# Tuning a minibinder against a YdhG-like protein

The binder covers a stretch of the target's β-strands and neighbouring loops, where aromatic side chains lie among lysines, serines and exposed backbone groups. The target is a YdhG-like domain-containing protein from unclassified Candidatus Saccharibacteria, and the binder has 69 residues.

Target sequence: MSAIDDYFQTITPDQAAELERIRALVKAAAPDVEELIEYGIPAFKYKGKYMIGFAIYKKHISLFPSSEPIEVFEDDLTNFTVSKGTIQFSLQNKIPTSLLKKIISHRIKSIDAITKGAK

Starting binder: SEVELDAERLKRELEEIARADPDSDEEREELIEEIKRKHPNYEIIVSVHIFDLEDGKYAVIAEVDVDER

The predicted pose of the binder on its target:
């Protein structure tokens, strides 16, 4: 049982289902990711580097993809509140699967660029 | 050795800078680049990930690699 499974026990079934949707997309893109908790936040590491995370808060859900994907995909994020490395969304205003895949792919490519021979 | 101690000092200094106030990525990046310029014998990679938490709090993950060129 991963540390993220323990986190899922602390939230509602609908919240857990949404975070599981995102986890499934992450694992489909990078099956060997490490699952952990960082600062109380469920997170994934790819090749030993922070990749992406998420958390449930009182009035929203946050995705933490780091700042670069937010800049790259800003035109796709106009329906969401964004800030330094954070996208706020909700069960009533979910991030579409296609956009999640773009964000995840961007994180993988960024980590690949800095972990082997990237200059 | 003195080179290995310098690398550890640089790593810790960069981690502290990366964890500082995240009001501007440009200001943090300028400080990091200044340090890189002072130490051209190292390849330095810094990755900073900021988490806007609830109630005005934030968290930072700083990932620093310092290797001799």

All structures here are computed, and every verdict on binding comes from calculation rather than experiment. Each variant is made from the best design so far and compared with it.

## D23P and H49N

What happens with D23P in a binder loop and H49N in its first strand? Predicted affinity is far lower. Binder His49 starts out against target Tyr50 and Ser66, hydrogen-bonding to the serine, while Asp23 has no lasting contact. The variant cannot be placed reliably on the target. Losing the histidine ring or stiffening the loop could each be responsible.

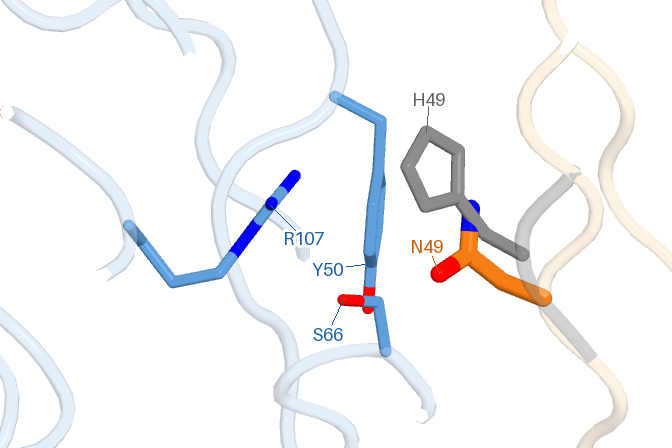
H49N near target Tyr50, Ser66 and Arg107, with the old side chain gray, the new one orange and target residues blue. These views use one predicted model apiece and draw its polar contacts as dashes; the text counts only contacts that most of the models share.

## F51D and D52N

How do the first-strand swaps F51D and D52N fare? The pair is predicted to be strongly deleterious. Binder Phe51 normally rests on target Ile41, Tyr50 and Phe64, and Asp52 hydrogen-bonds to target Ser83 and Thr86. No dependable pose emerges for the variant. A charge in that hydrophobic patch is plausibly costly, though the swaps cannot be separated.

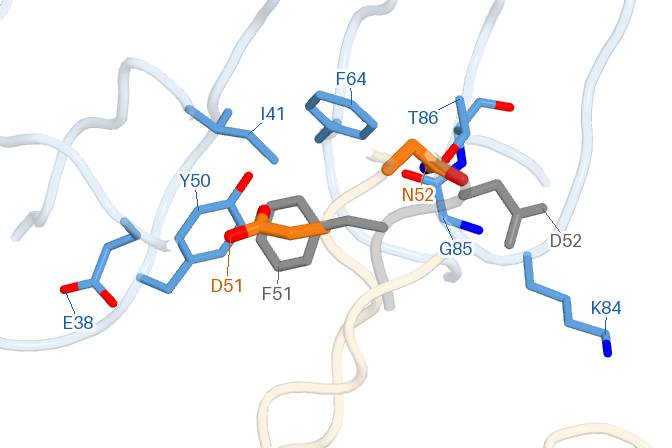
F51D and D52N laid onto the earlier design's pose, near target Ile41, Tyr50, Phe64 and Thr86.

## D52E

What if D52E lengthens that acidic side chain? The swap is predicted to be neutral and is not kept. Glutamate preserves the hydrogen bond to target Ser83 and the backbone bond to Thr86, suggesting that either acid can serve. Packing against Thr86 lapses, as does binder Leu53's contact with target Ile41.

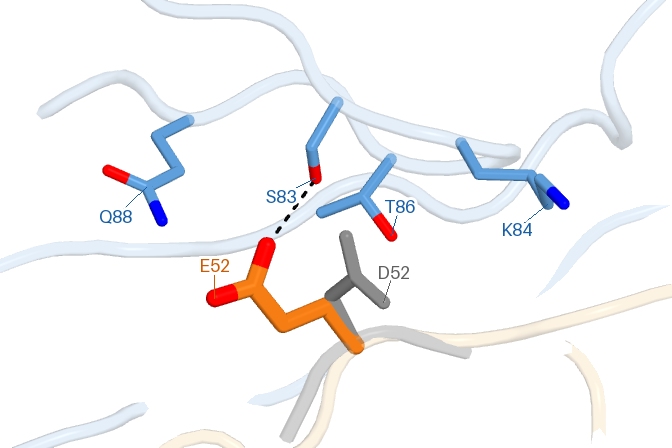
D52E beside target Ser83, Lys84 and Thr86.

## S47R and E63M

What comes of S47R in the first strand with E63M in the second? The variant is a much poorer predicted binder. Binder Ser47 only grazes target Ile114, but Glu63 lies against target Lys49 and Tyr50 and hydrogen-bonds to the tyrosine's backbone. Methionine's side chain cannot replace that carboxylate, which may matter, but the new pose is too uncertain to tell.

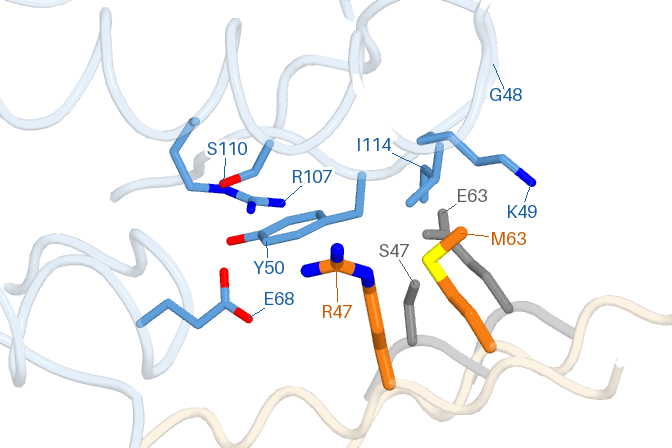
S47R and E63M with target Lys49, Tyr50, Arg107 and Ile114.

## D52Y and E63M

And if E63M is paired with D52Y? The result is a large predicted loss, with no trustworthy pose. The binder gives up the acids that hydrogen-bond to target Ser83 and the Tyr50 backbone. Bulkier, uncharged replacements may suit these polar sites poorly.

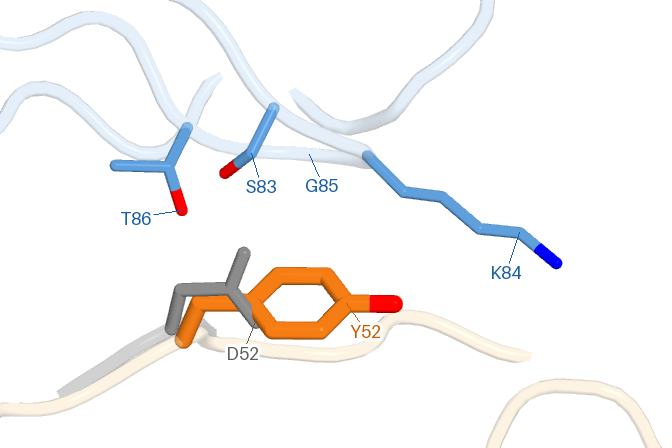
D52Y near target Ser83, Lys84 and Thr86.

## A59G

What does A59G do in the second strand? It is predicted to bind better, and becomes the best design so far. Binder Ala59 packs against target Tyr39, whereas glycine hardly reaches it. That tyrosine now meets binder Phe51 and loses Ile61, so removing the methyl group may let it settle differently.

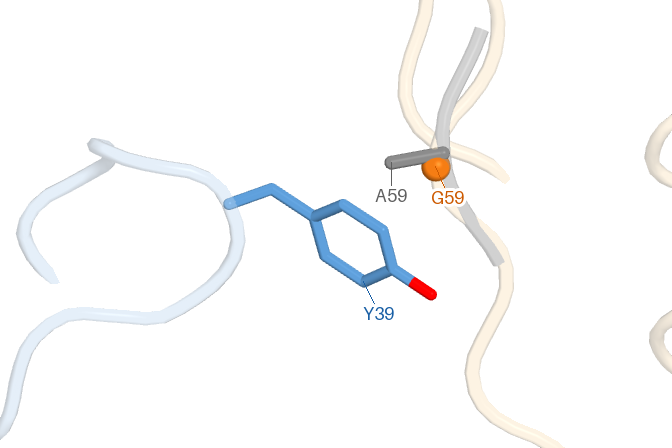
A59G next to target Tyr39.

## R19Q and F51M

How does the Gly59 design take R19Q, in the first helix, together with F51M? Predicted affinity is lower. Binder Gln19 loses the arginine's faint contact with target Tyr39. Met51 still reaches target Tyr39, Ile41 and Phe64 but misses Tyr50, which the phenyl ring covers. Either loss could contribute.

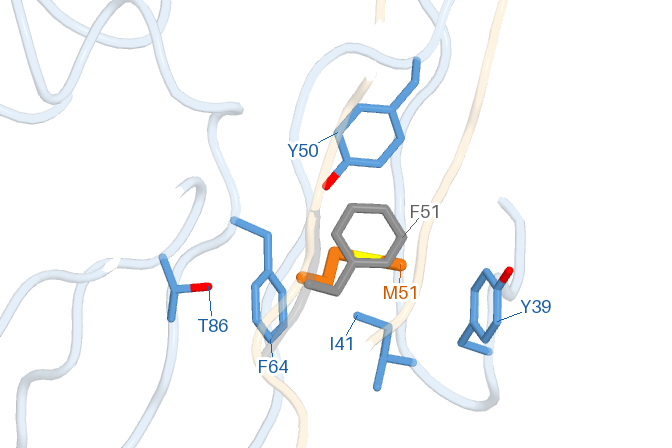
F51M among target Tyr39, Ile41, Tyr50 and Phe64.

## S47Q

What about S47Q by itself? It is predicted to bind worse. The longer glutamine packs against target Ile114, which serine only brushes. The added contact does not explain the result, and shows that more contact need not mean a better prediction.

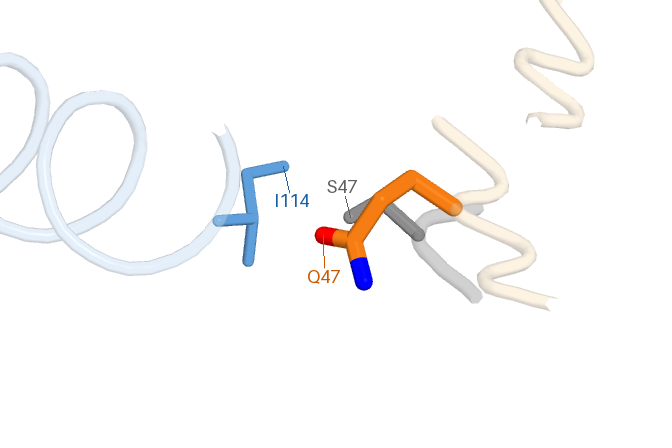
S47Q beside target Ile114.

## I35V

Does I35V, in the binder's second helix, matter? The swap is predicted to be deleterious. Neither side chain holds a contact with the target, so the interface offers no explanation. The smaller valine may pack less well within the binder.

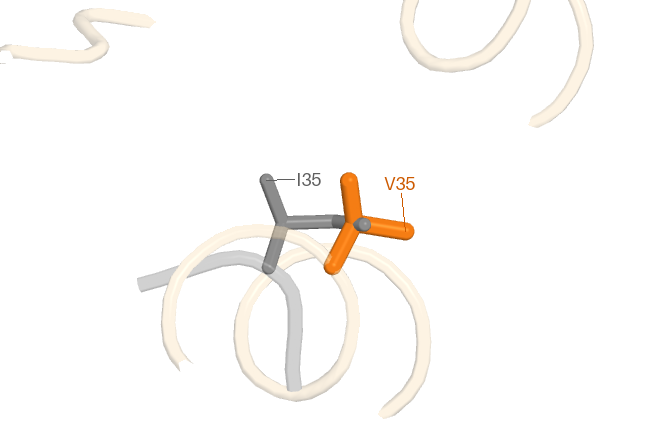
I35V, with no target residue close enough to be drawn.

## E30R and S47Q

What if S47Q comes with E30R in the second helix? The pair brings a predicted gain, and both swaps join Gly59 in the best design so far. Binder Gln47 only skims target Ile114, and position 30 has no stable target contact before or after. Since S47Q alone is a predicted loss, Arg30 appears to make the difference, perhaps through overall charge or interactions within the binder.

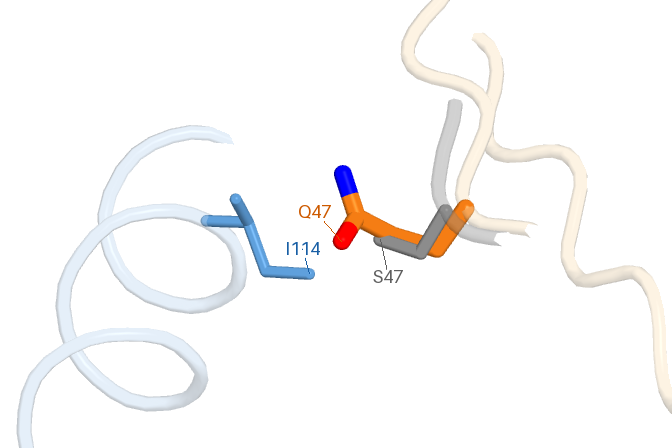
S47Q near target Ile114, in the variant that also carries E30R.

## E63D

What follows when E63D shortens the second strand's glutamate? The variant is a poorer predicted binder. Aspartate keeps the contact with target Lys49 and the hydrogen bond to the Tyr50 backbone. Farther away, target Lys84 loses a backbone hydrogen bond with binder Pro22 and a salt bridge with Asp23, though it gains binder Ile50 and escapes the like charge of Arg28. A shorter reach may shift the whole binder.

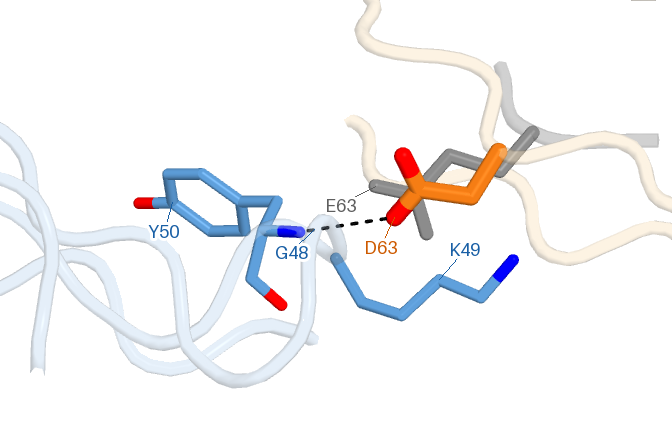
E63D with target Gly48, Lys49 and Tyr50.

## F51M

How does F51M fare alone? It is predicted to bind worse. Binder Met51 keeps target Phe64 and picks up Tyr39, but leaves Ile41 and Tyr50. Binder Glu63 now packs against that Tyr50, while Asp23 loses its salt bridge to target Lys84. A flexible chain may fill the patch less well than a flat ring here.

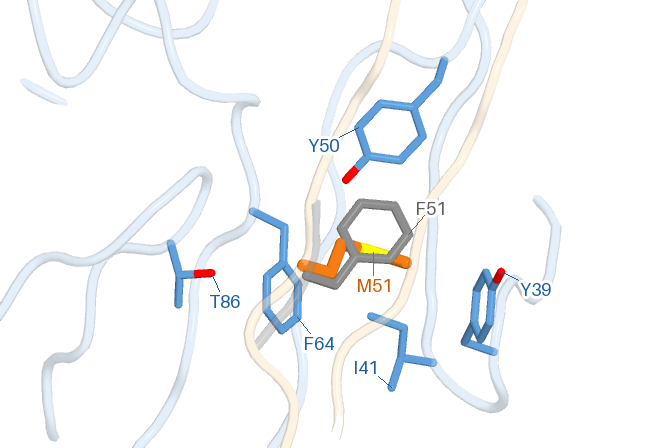
F51M facing target Tyr39, Ile41, Tyr50 and Phe64.

## H49F and E54Q

What do H49F and E54Q do along the first strand? Together they are predicted to be strongly deleterious. Binder Phe49 still lies against target Tyr50 and Ser66, but its ring cannot hydrogen-bond to the serine. Gln54 keeps the glutamate's contact with target Tyr57 while dropping its charge. The missing hydrogen bond is a plausible cause, though neither swap is tested alone.

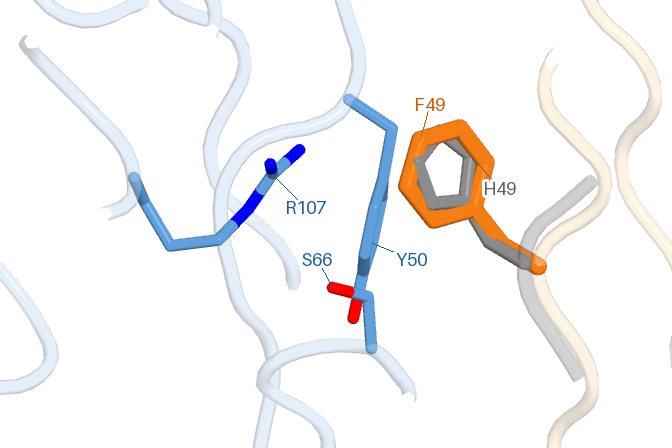
H49F near target Tyr50, Ser66 and Arg107.

## F51M and K57R

What if F51M is joined by K57R in the second strand? Predicted affinity is lower. Binder position 57 stays clear of the target as either residue. Met51 contacts target Tyr39, Ile41 and Phe64 but not Tyr50, and binder Pro22 and Asp23 lose their bonds to target Lys84, much of which echoes F51M alone.

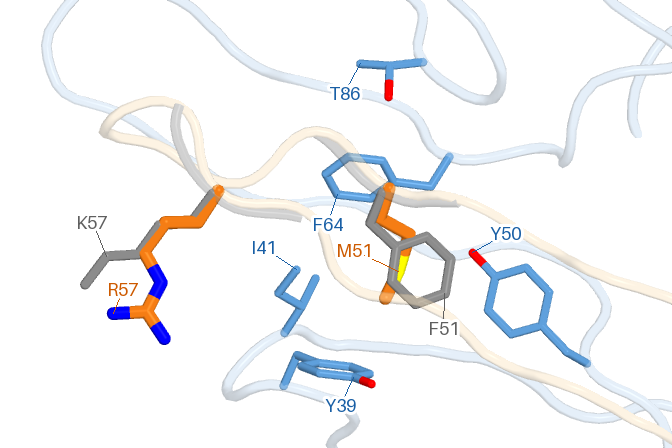
F51M and K57R, with target Tyr39, Ile41, Tyr50 and Phe64.

## F51M and E63D

How do F51M and E63D behave together? The combination is a predicted loss, as each swap is separately. Binder Asp63 keeps the glutamate's contacts, while Met51 trades target Tyr50 for Tyr39. The binder loop again releases target Lys84, and binder Leu53 leaves target Ile41.

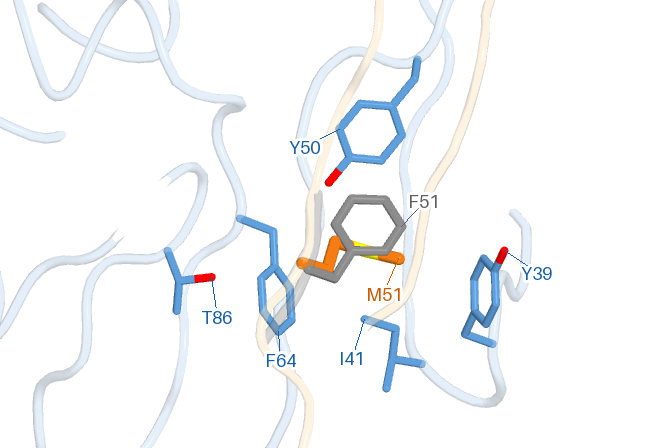
F51M near target Tyr39, Ile41, Tyr50 and Phe64, in the variant that also carries E63D.

## V48Q and D52I

What is the effect of V48Q and D52I, both in the first strand? The variant is predicted to bind far worse. Binder position 48 stays at the fringe of target Ser66. Ile52 keeps the backbone bond to target Thr86 and packs against it and Lys84, but loses the Ser83 hydrogen bond. Packing may be a poor substitute for that bond, although Gln48 could also unsettle the strand.

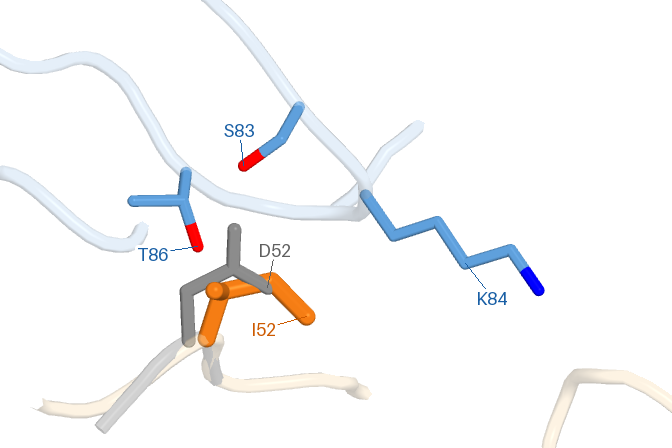
D52I beside target Ser83, Lys84 and Thr86.

## V66P and D67E

What about V66P and D67E, near the end of the second strand? Predicted affinity is much lower. Neither original binder residue has a persistent target contact, yet the variant has no reliable pose. Proline lacks a backbone NH and may disrupt strand pairing, though its effect is not isolated.

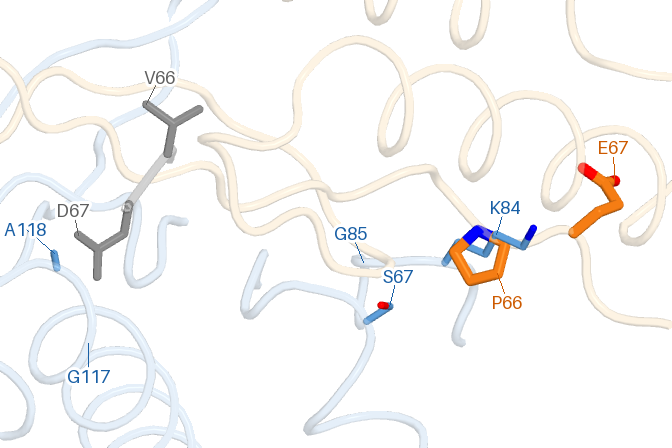
V66P and D67E laid onto the earlier design's pose, near target Ser67, Lys84 and Ala118.

## L5R and F51M

What happens when L5R, in the first helix, accompanies F51M? The variant is a better predicted binder, and both swaps are kept. Binder position 5 has no regular target contact as either residue. Met51 trades target Ile41 for Tyr39 and this time retains Tyr50 along with Phe64. Binder Arg19 also packs against target Tyr39 and binder Ile50 against target Lys84, while Leu53 leaves target Ile41. F51M alone is a predicted loss, so Arg5 seems to tip the balance indirectly.

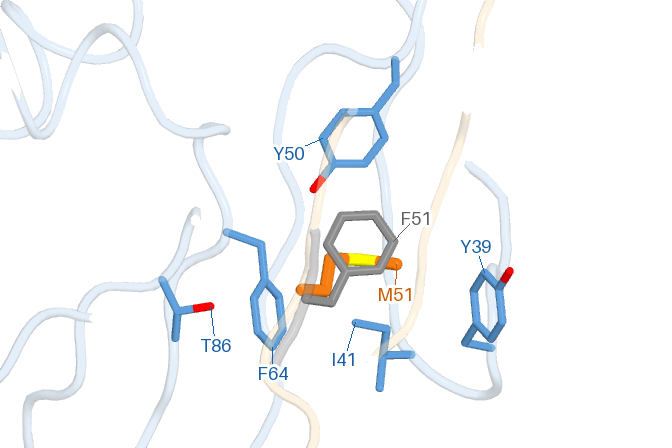
F51M with target Tyr39, Ile41, Tyr50 and Phe64, in the variant that also carries L5R.

## The final design

The best design overall carries L5R, E30R, S47Q, F51M and A59G. It is predicted to bind far better than the start, with a confidently modelled interface.

Final binder: SEVERDAERLKRELEEIARADPDSDEERERLIEEIKRKHPNYEIIVQVHIMDLEDGKYGVIAEVDVDER

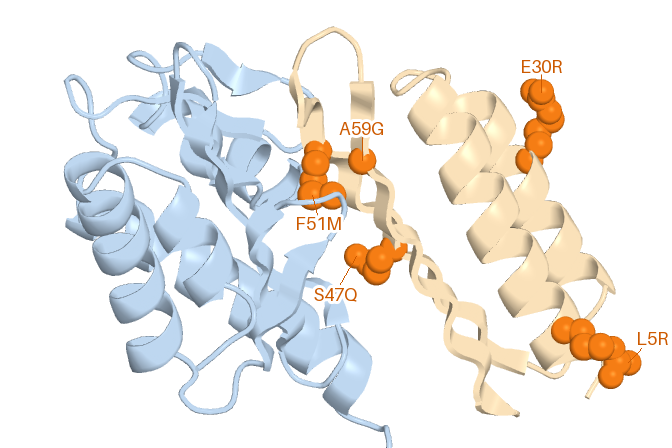
The final complex, with the target pale blue, the binder pale orange and side chains that differ from the start as orange spheres.

## What this target wants from a binder

The predictions favor a hydrophobic side chain at binder position 51 that covers target Tyr50 and Phe64. Phenylalanine does so consistently, and methionine only alongside Arg5. Glycine is favored over alanine at binder position 59, beside target Tyr39, which also hydrogen-bonds with binder Arg19 and the Val60 backbone.

Around this patch, the favored designs keep polar partners: binder His49 for target Ser66, Asp52 or Glu52 for target Ser83 and Thr86, and Glu63 and Asp65 near target Lys49. In the final model, binder Pro22, Asp23 and Asp25 hold target Lys84, while Ile45 and Gln47 cover target Ile114. Away from the interface, arginines at binder positions 5 and 30 are favored in the combinations tried, for reasons the contacts do not reveal.

The predictions argue against shortening binder Glu63 or Ile35. Charge at position 51, proline at 23 or 66, and loss of the hydrogen-bonding groups at 49, 52 or 63 also look risky, although that evidence comes from paired swaps.